Substitutions in a minibinder against a Sordariomyceta DRBM domain-containing protein

The binder covered the β-strands of a DRBM domain-containing protein from Sordariomyceta, along with nearby loops and part of a helix. This surface combined exposed backbone, nonpolar side chains and scattered charges, and the 80-residue binder met it mainly with helices 1 and 3.

Target sequence: MPSSSSSSSHHHHHHHSHQTTSSSWQQKLEEVCREYEYSAPEYQLVSDRRGGRTAWSSIVVVFNTTIQARYWYDGKNLNNAREDAAEAALNWLQQKYGYGSGY

Starting binder: GPTLAEVQRRGEQLLAEARRDPSPATIRSIARQFATLKRQAKSIVADAVAEDEDEADNYRLALQEHLNNIRYFRRRYLGQ

The two are predicted to dock like this:
């Protein structure tokens, strides 16, 4: 099973408390899905090639709905694409169902 | 021919359709469409890797994610 959130973290947001790594959007989305007994989020990279260069983005499937990230990223920043998709999904869940609100 | 993004989008549409209507006839139709999408994705990625070796690992990762979705469909709806 591929681990899509394998970005190496800079260890400058440690501590506390409830989430030790500046809680990634991917981690928060997974927690919301688990809390409400839905399947874990499933990410898929998408590409768009123009002028010999490839830009990357991501979709994520949550609550039987496909949510696409809003921006395109360089291939060195694939985790940013997944973070973007996760943030978009959390915003959608909050607006639709109130999930993830309050923080 | 379709782009990788179009193949991926179609695959997500097929998964959504399976969730809405998991009848045997619909699932068999979706399975056939996934077989076509799998071949298309492999061909598209092979061409992309040949043309852009600097992105080859990213294209292979994207292909693996697509194949994982097909594998999930087969396990969930076909018992495979």
């Amino acid at each position: 099973m591929p681990s899509s959130s394998s970005s190496s973290s800079h260890h400058h947001h440690h501590h506390h408390s409830h989430q030790t790594t500046s809680s990634s959007w991917q981690q928060k989305l997974e927690e919301v899905c688990r809390e409400y007994e839905y399947s874990a989020p499933e990410y898929q990279l998408v590409s768009d090639r123009r002028g010999g260069r490839t830009a990357w983005s991501s979709i994520v499937v949550v609550f039987n709905t496909t949510i696409q990230a809003r921006y395109w990223y360089d291939g060195k920043n694939l985790n940013n694409a997944r973070e973007d998709a996760a943030e978009a999904a959390l915003n959608w869940l909050q607006q639709k169902y109130g999930y993830g609100s309050g923080y | 021919g379709p782009t990788l993004a179009e193949v991926q989008r179609r695959g997500e549409q097929l998964l959504a359709e399976a969730r809405r209507d998991p009848s045997p006839a619909t699932i068999r139709s979706i399975a056939r469409q996934f077989a076509t999408l799998k071949r298309q994705a492999k061909s598209i990625v092979a061409d992309a890797v040949a043309e852009d070796e600097d992105e080859a690992d990213n294209y292979r990762l994207a292909l693996q994610e697509h194949l994982n979705n097909i594998r999930y469909f087969r396990r969930r709806y076909l018992g495979q």

All structures and binding effects were computed, not measured, and may be mistaken. Each mutant was compared with the template, the best design up to that point. Residues belong to the binder unless assigned to the target.

(1) In simulations of the complex, the Asn58Asp mutant was predicted to bind far less favorably than the template. Asn58, in helix 3, had rested against target Trp56 and Leu78 and hydrogen-bonded to the backbone of target Gly75. The mutant could not be placed reliably, probably because aspartate lacks the amide hydrogen-bond donor and brought charge beside nonpolar groups.

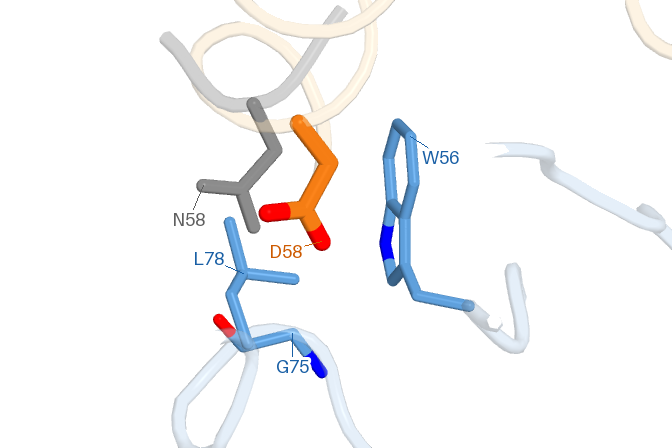
Asn58Asp overlaid on the template pose, with the old side chain gray, the new one orange, and target Trp56, Gly75 and Leu78 blue. The close-ups each come from a single predicted structure, whose polar contacts are dashed; the text follows the consensus of the predictions, so the two can differ.

(2) Ala5Leu, Glu55Met, Leu61Met and Glu65Asp together gave worse predicted binding than the template, with no dependable pose. In helix 3, Glu55 had hydrogen-bonded to target Trp56, and Glu65 to the backbone of target Leu45. Methionine and the shorter aspartate may have been unable to keep these bonds, although no substitution was isolated.

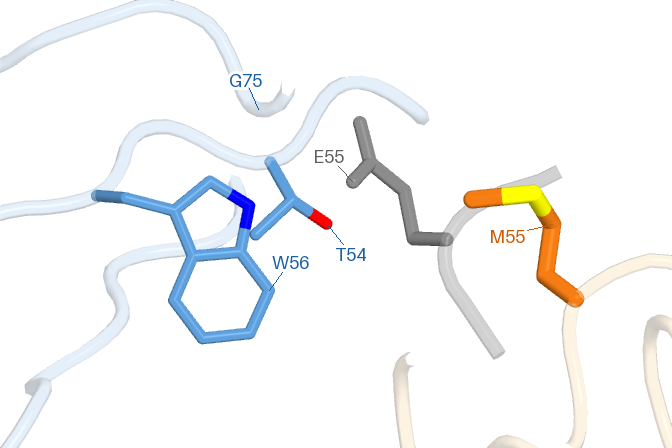
Glu55Met overlaid on the template pose, with target Thr54, Trp56 and Gly75.

(3) Following Glu51Val, the target was predicted to be bound far worse than by the template. Glu51, in helix 2, had formed a salt bridge with target Arg49. Valine cannot pair with that charge, which may explain why no clear binding mode emerged.

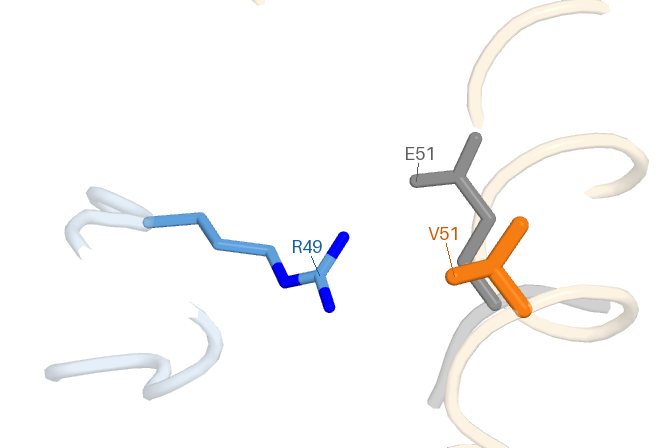
Glu51Val overlaid on the template pose, with target Arg49.

(4) Glu51Asp and Tyr59Asn, compared with the template, produced much looser modelled binding and an uncertain pose. Tyr59, in helix 3, had hydrogen-bonded to target Thr54 and lain against target Trp56. Loss of the ring, a shorter reach toward target Arg49, or both could have been responsible.

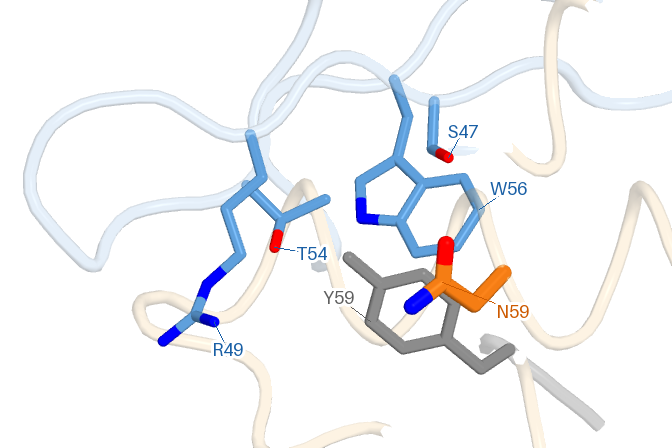
Tyr59Asn overlaid on the template pose, with target Arg49, Thr54 and Trp56.

(5) Ala5Leu, Gln8Leu, Leu15Val and Leu61Glu greatly raised the predicted affinity, and this mutant became the template. In helix 1, Leu5 reached target Ile59, while Leu8 stayed against target Gln44 without the glutamine's bond to the target backbone. Val15 made no lasting contact. In helix 3, Glu61 still touched target Leu45 and added a salt bridge to target Arg82, and Ala62 gained a backbone hydrogen bond to target Gln44. Nonpolar packing and charge pairing plausibly shared the credit.

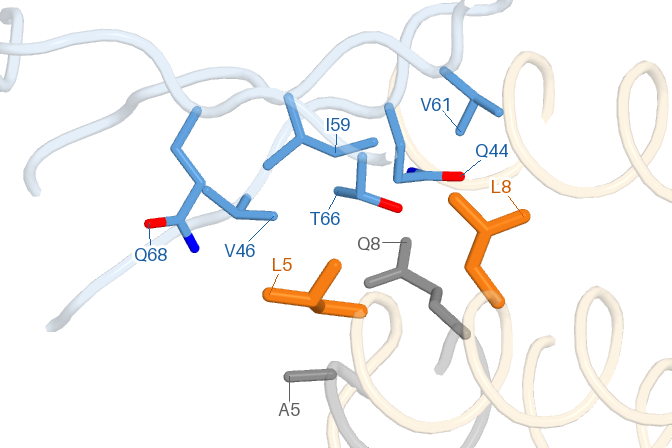
Gln8Leu and Ala5Leu, with the old binder overlaid on the new pose, near target Gln44, Val46 and Ile59.

(6) In simulations, the mutant carrying Glu51Leu, Ala62Thr and Asn68Leu was predicted to bind far less favorably than the template and lacked a trustworthy pose. In the template, Glu51 only grazed target Arg49 and Asn68 had no stable partner, whereas Ala62 sat against target Leu45. A branched threonine may have crowded that close approach.

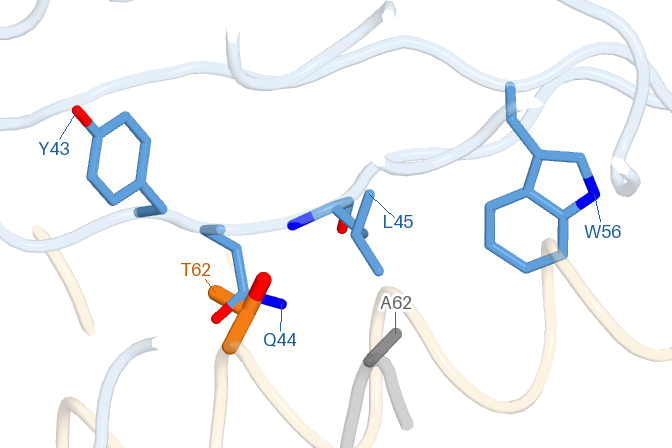
Ala62Thr overlaid on the template pose, with target Gln44, Leu45 and Trp56.

(7) For Asp52Glu, Glu65Ile, Asn68Tyr and Tyr72Asn versus the template, the prediction was far worse binding, with the pose unresolved. Glu65 had engaged both target Arg82 and the backbone of target Leu45, polar interactions that an isoleucine side chain cannot make. Contacts from loop residue Asp52 to target Arg49 and Thr54, and from Tyr72 to target Ser39 and Glu42, may also have suffered.

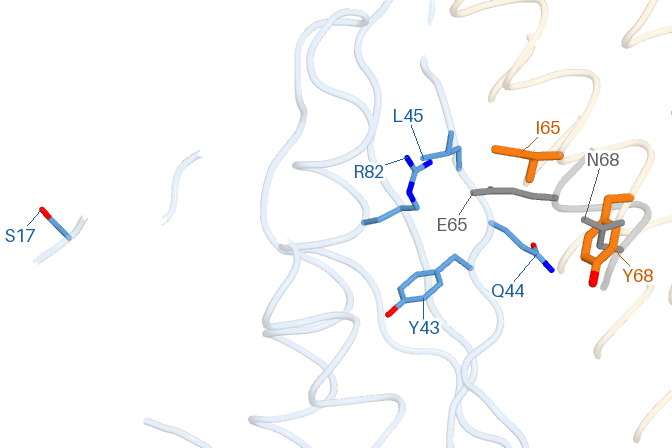
Glu65Ile and Asn68Tyr, with target Tyr43, Leu45 and Arg82.

(8) After His66Phe and Phe73Val, the target was expected to be bound better, and both helix 3 substitutions were carried forward. Position 66 gave up a hydrogen bond to target Gln44, and position 73 lost most of its contact with target Glu42. However, Asn69 now bonded to target Gln44 and Leu5 reached target Val46, suggesting an indirect benefit.

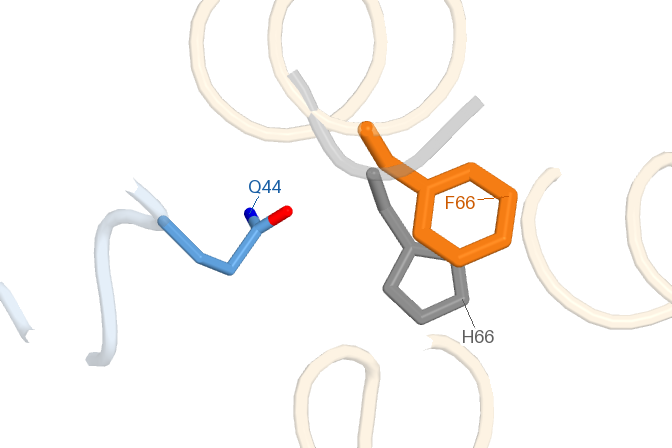
His66Phe, with target Gln44.

(9) Leu4His, Arg9Asn, Glu55Ala and Arg76Leu produced much looser computed binding than the template, and no convincing pose. Leu4 and Arg9 had only brushed the target, but Glu55 had hydrogen-bonded to target Trp56, and Arg76 to target Ser39. Removal of these polar groups from helix 3 seemed the likelier cause.

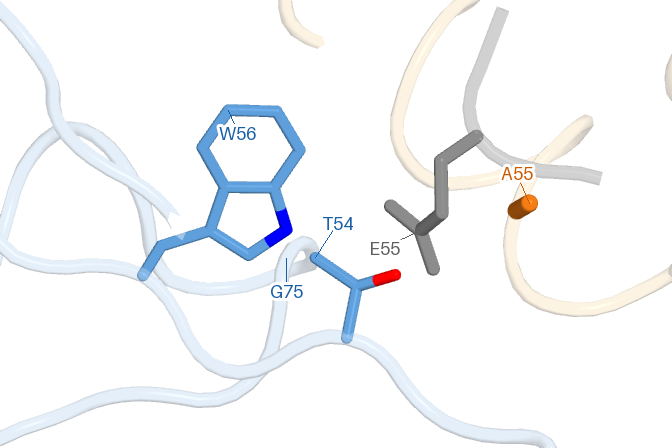
Glu55Ala, with target Thr54, Trp56 and Gly75.

(10) Glu61His sharply lowered the predicted affinity. Glu61 had lain against target Leu45 and paired with target Arg82, whereas His61 met target Gly75 and Lys76 in a different binding pose. Histidine apparently offered neither the charge nor suitable packing to hold the earlier arrangement.

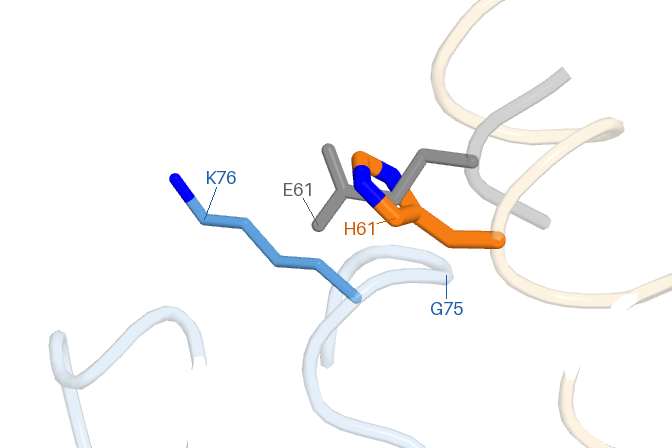
Glu61His, with the old binder overlaid on the new pose, near target Gly75 and Lys76.

(11) When simulated, the mutant with Leu5Lys, Glu65Thr and Asn69His was predicted to bind far less favorably than the template. Lys5 exchanged contact with target Ile59 for a hydrogen bond to target Gln68. Thr65 reached neither target Arg82 nor the backbone of target Leu45, and His69 bonded to target Glu42 instead of target Tyr43 and Gln44. Ala62 also lost its backbone bond, so a weakened polar network along the target strand was a plausible explanation.

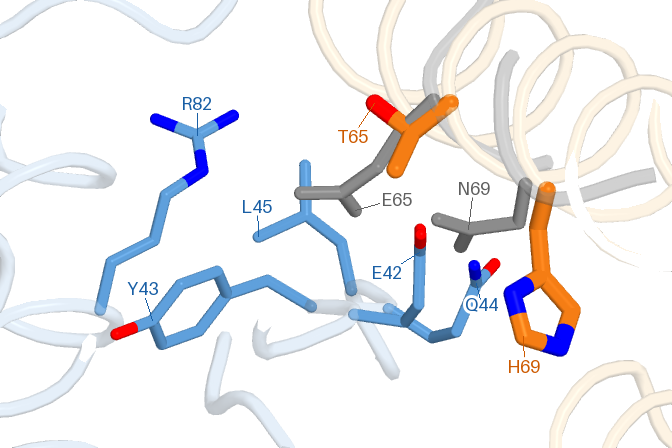
Glu65Thr and Asn69His, with target Glu42, Tyr43, Gln44, Leu45 and Arg82.

(12) Tyr72Arg, set against the template, was predicted to bind better and was retained. Tyr72, in helix 3, had touched target Ser39 and Glu42 and bonded to the backbone of target Ala40. Arg72 kept only the contact with target Glu42, and Arg76 lost its bond to target Ser39. Positive charge beside the acidic side chain probably outweighed these losses.

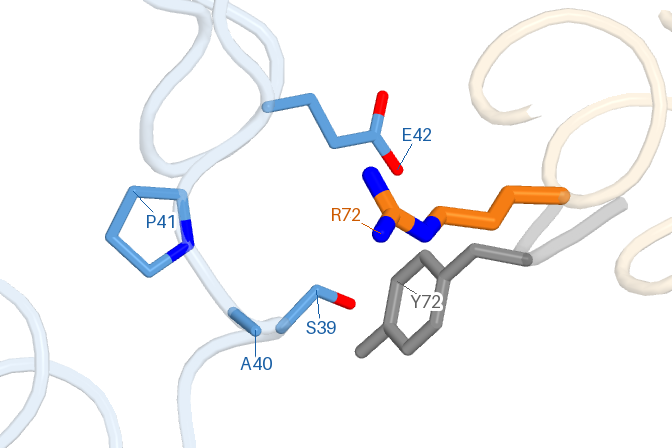
Tyr72Arg, with target Ser39, Ala40 and Glu42.

(13) Following Glu12Thr, Val15Leu and Val73Phe, the target was predicted to be bound better, and this mutant became the template. Glu12, in helix 1, had placed a like charge near target Glu42, whereas neutral Thr12 settled against target Gln44, Ile59 and Val61. The restored Leu15 also reached target Val61, while Phe73 made no persistent contact. Relief of repulsion and fuller packing may both have helped.

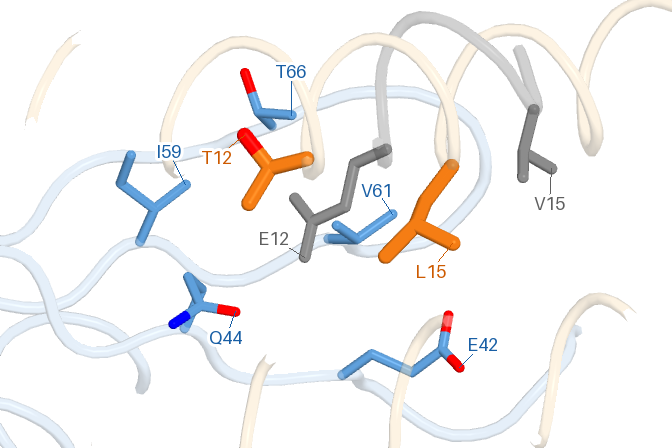
Glu12Thr and Val15Leu, with the old binder overlaid on the new pose, near target Glu42, Gln44, Ile59 and Val61.

(14) Arg20Ile produced roughly the same modelled binding as the template and was not kept. Ile20, in helix 1, still touched target Asn64 but lacked the arginine's hydrogen bond to its backbone, suggesting that this bond contributed little.

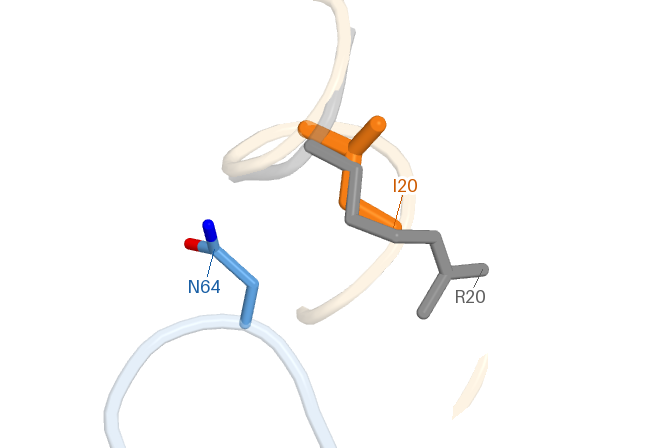
Arg20Ile, with target Asn64.

(15) Arg20Trp and Glu61Trp left the predicted affinity about unchanged, and the template stood. Trp20 remained against target Asn64. Trp61 lost the salt bridge to target Arg82 but covered target Leu45 and Leu78. Broader nonpolar contact may have compensated for the charge in a way that histidine had not.

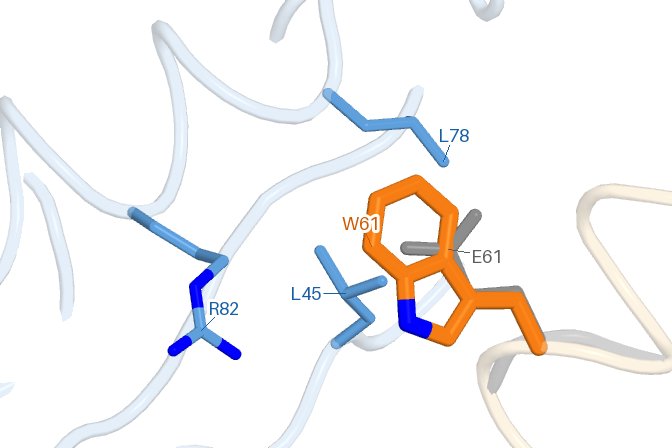
Glu61Trp, with target Leu45, Leu78 and Arg82.

(16) In simulations, the mutant combining Thr12Ile, Leu15Ala, Arg19Val and Glu65Gly was predicted to bind less favorably than the template. Arg19, in helix 1, had paired with target Glu42 and bonded to the backbone of target Ala40 and Phe63, but Val19 touched only target Asn64. Ala15 fell short of target Val61, and Gly65 lost the bonds to target Leu45 and Arg82. Any of these losses could have contributed.

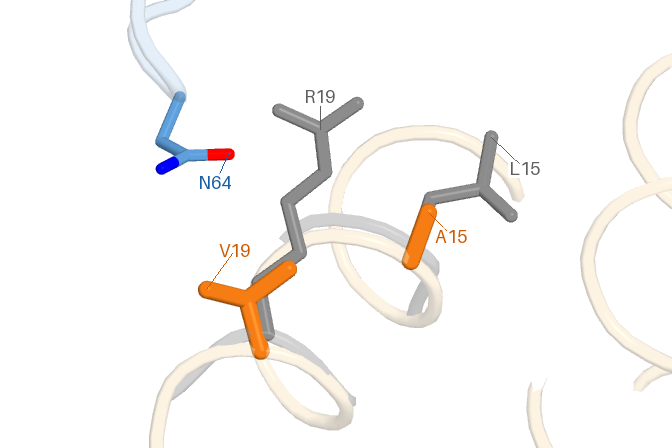
Arg19Val and Leu15Ala, with the old binder overlaid on the new pose, near target Asn64.

(17) For Ala62Gly, Gln64Asn and Glu65Phe versus the template, computed binding was far worse, and no reliable pose was found. Gln64 had made no steady contact. Glycine removed the methyl group facing target Leu45 and may have loosened helix 3, while phenylalanine could not reproduce the polar bonds of Glu65.

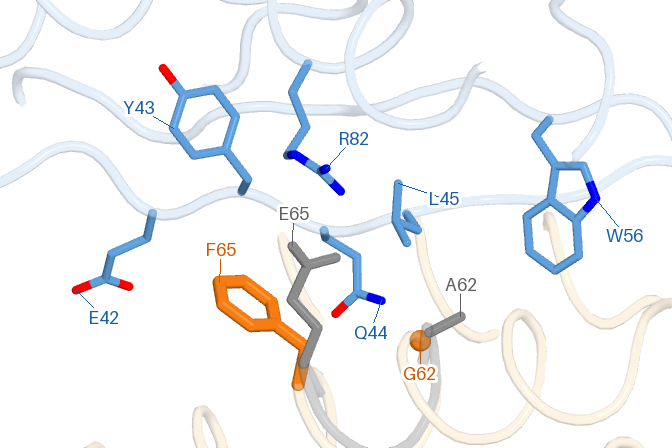
Glu65Phe and Ala62Gly, with target Gln44, Leu45 and Arg82.

(18) After Leu15Val, Arg19Gln and Ala62Trp, the target was expected to be bound worse than by the template. Trp62 kept the backbone bond to target Gln44, added one to the backbone of target Leu45, and reached target Trp56. In helix 1, however, Val15 left target Val61, Gln19 retained only target Asn64, and Leu5 and Arg9 lost packing. These losses apparently outweighed the gains.

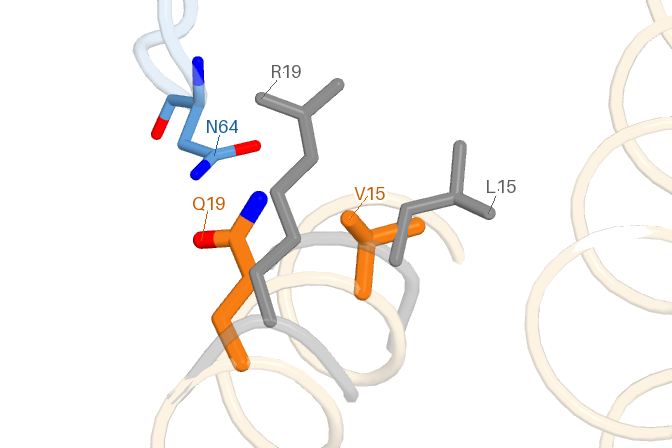
Arg19Gln and Leu15Val, with the old binder overlaid on the new pose, near target Asn64.

(19) Leu5Ala, compared with the template, produced about equivalent predicted binding and was not adopted. Leu5 had lain against target Val46 and Trp72, whereas Ala5 only skimmed target Val46 and Ser47. A large side chain therefore seemed dispensable here.

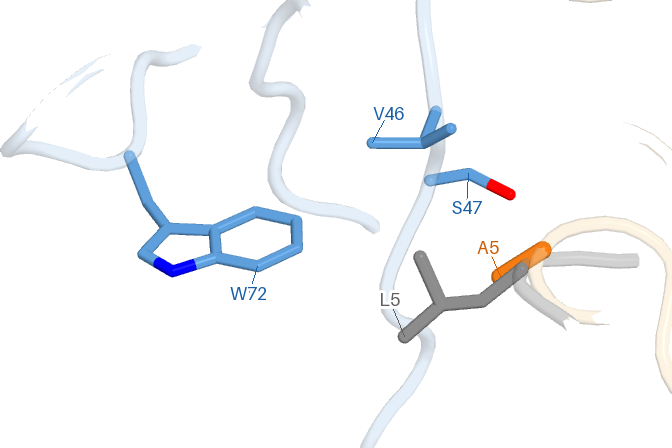
Leu5Ala, with target Val46, Ser47 and Trp72.

Mutant 13 ranked best overall, with a confidently modelled interface and far better predicted binding than the starting binder. It differed from that binder by Ala5Leu, Gln8Leu, Glu12Thr, Leu61Glu, His66Phe and Tyr72Arg.

Final binder: GPTLLEVLRRGTQLLAEARRDPSPATIRSIARQFATLKRQAKSIVADAVAEDEDEADNYREALQEFLNNIRRFRRRYLGQ

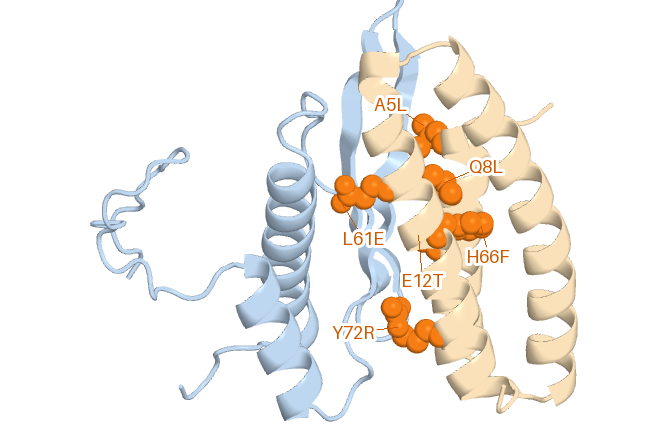
The final complex, with the target pale blue, the binder pale orange, and side chains that differ from the start as orange spheres.

The predictions favored a helix 3 that hydrogen-bonded along target Tyr43 to Leu45 through Glu65, Asn69 and the backbone of Ala62, with Glu55, Asn58 and Tyr59 gathered around target Trp56. They also favored complementary charges: acids at 51 and 52 near target Arg49, glutamates at 61 and 65 near target Arg82, and arginines at 19, 72 and 76 near target Glu42. In helix 1, uncharged Leu8, Thr12 and Leu15 suited the strand surface. Single substitutions supported the choices at 51, 58, 61 and 72, while the rest were inferred from combined mutants and contacts. Position 5 tolerated alanine, position 20 nonpolar side chains, and position 61 tryptophan alongside Trp20. The predictions disfavored aspartate at 58, valine at 51 and histidine at 61 and, less certainly, an acid at 12 or any tested replacement of Arg19, Ala62 or Glu65.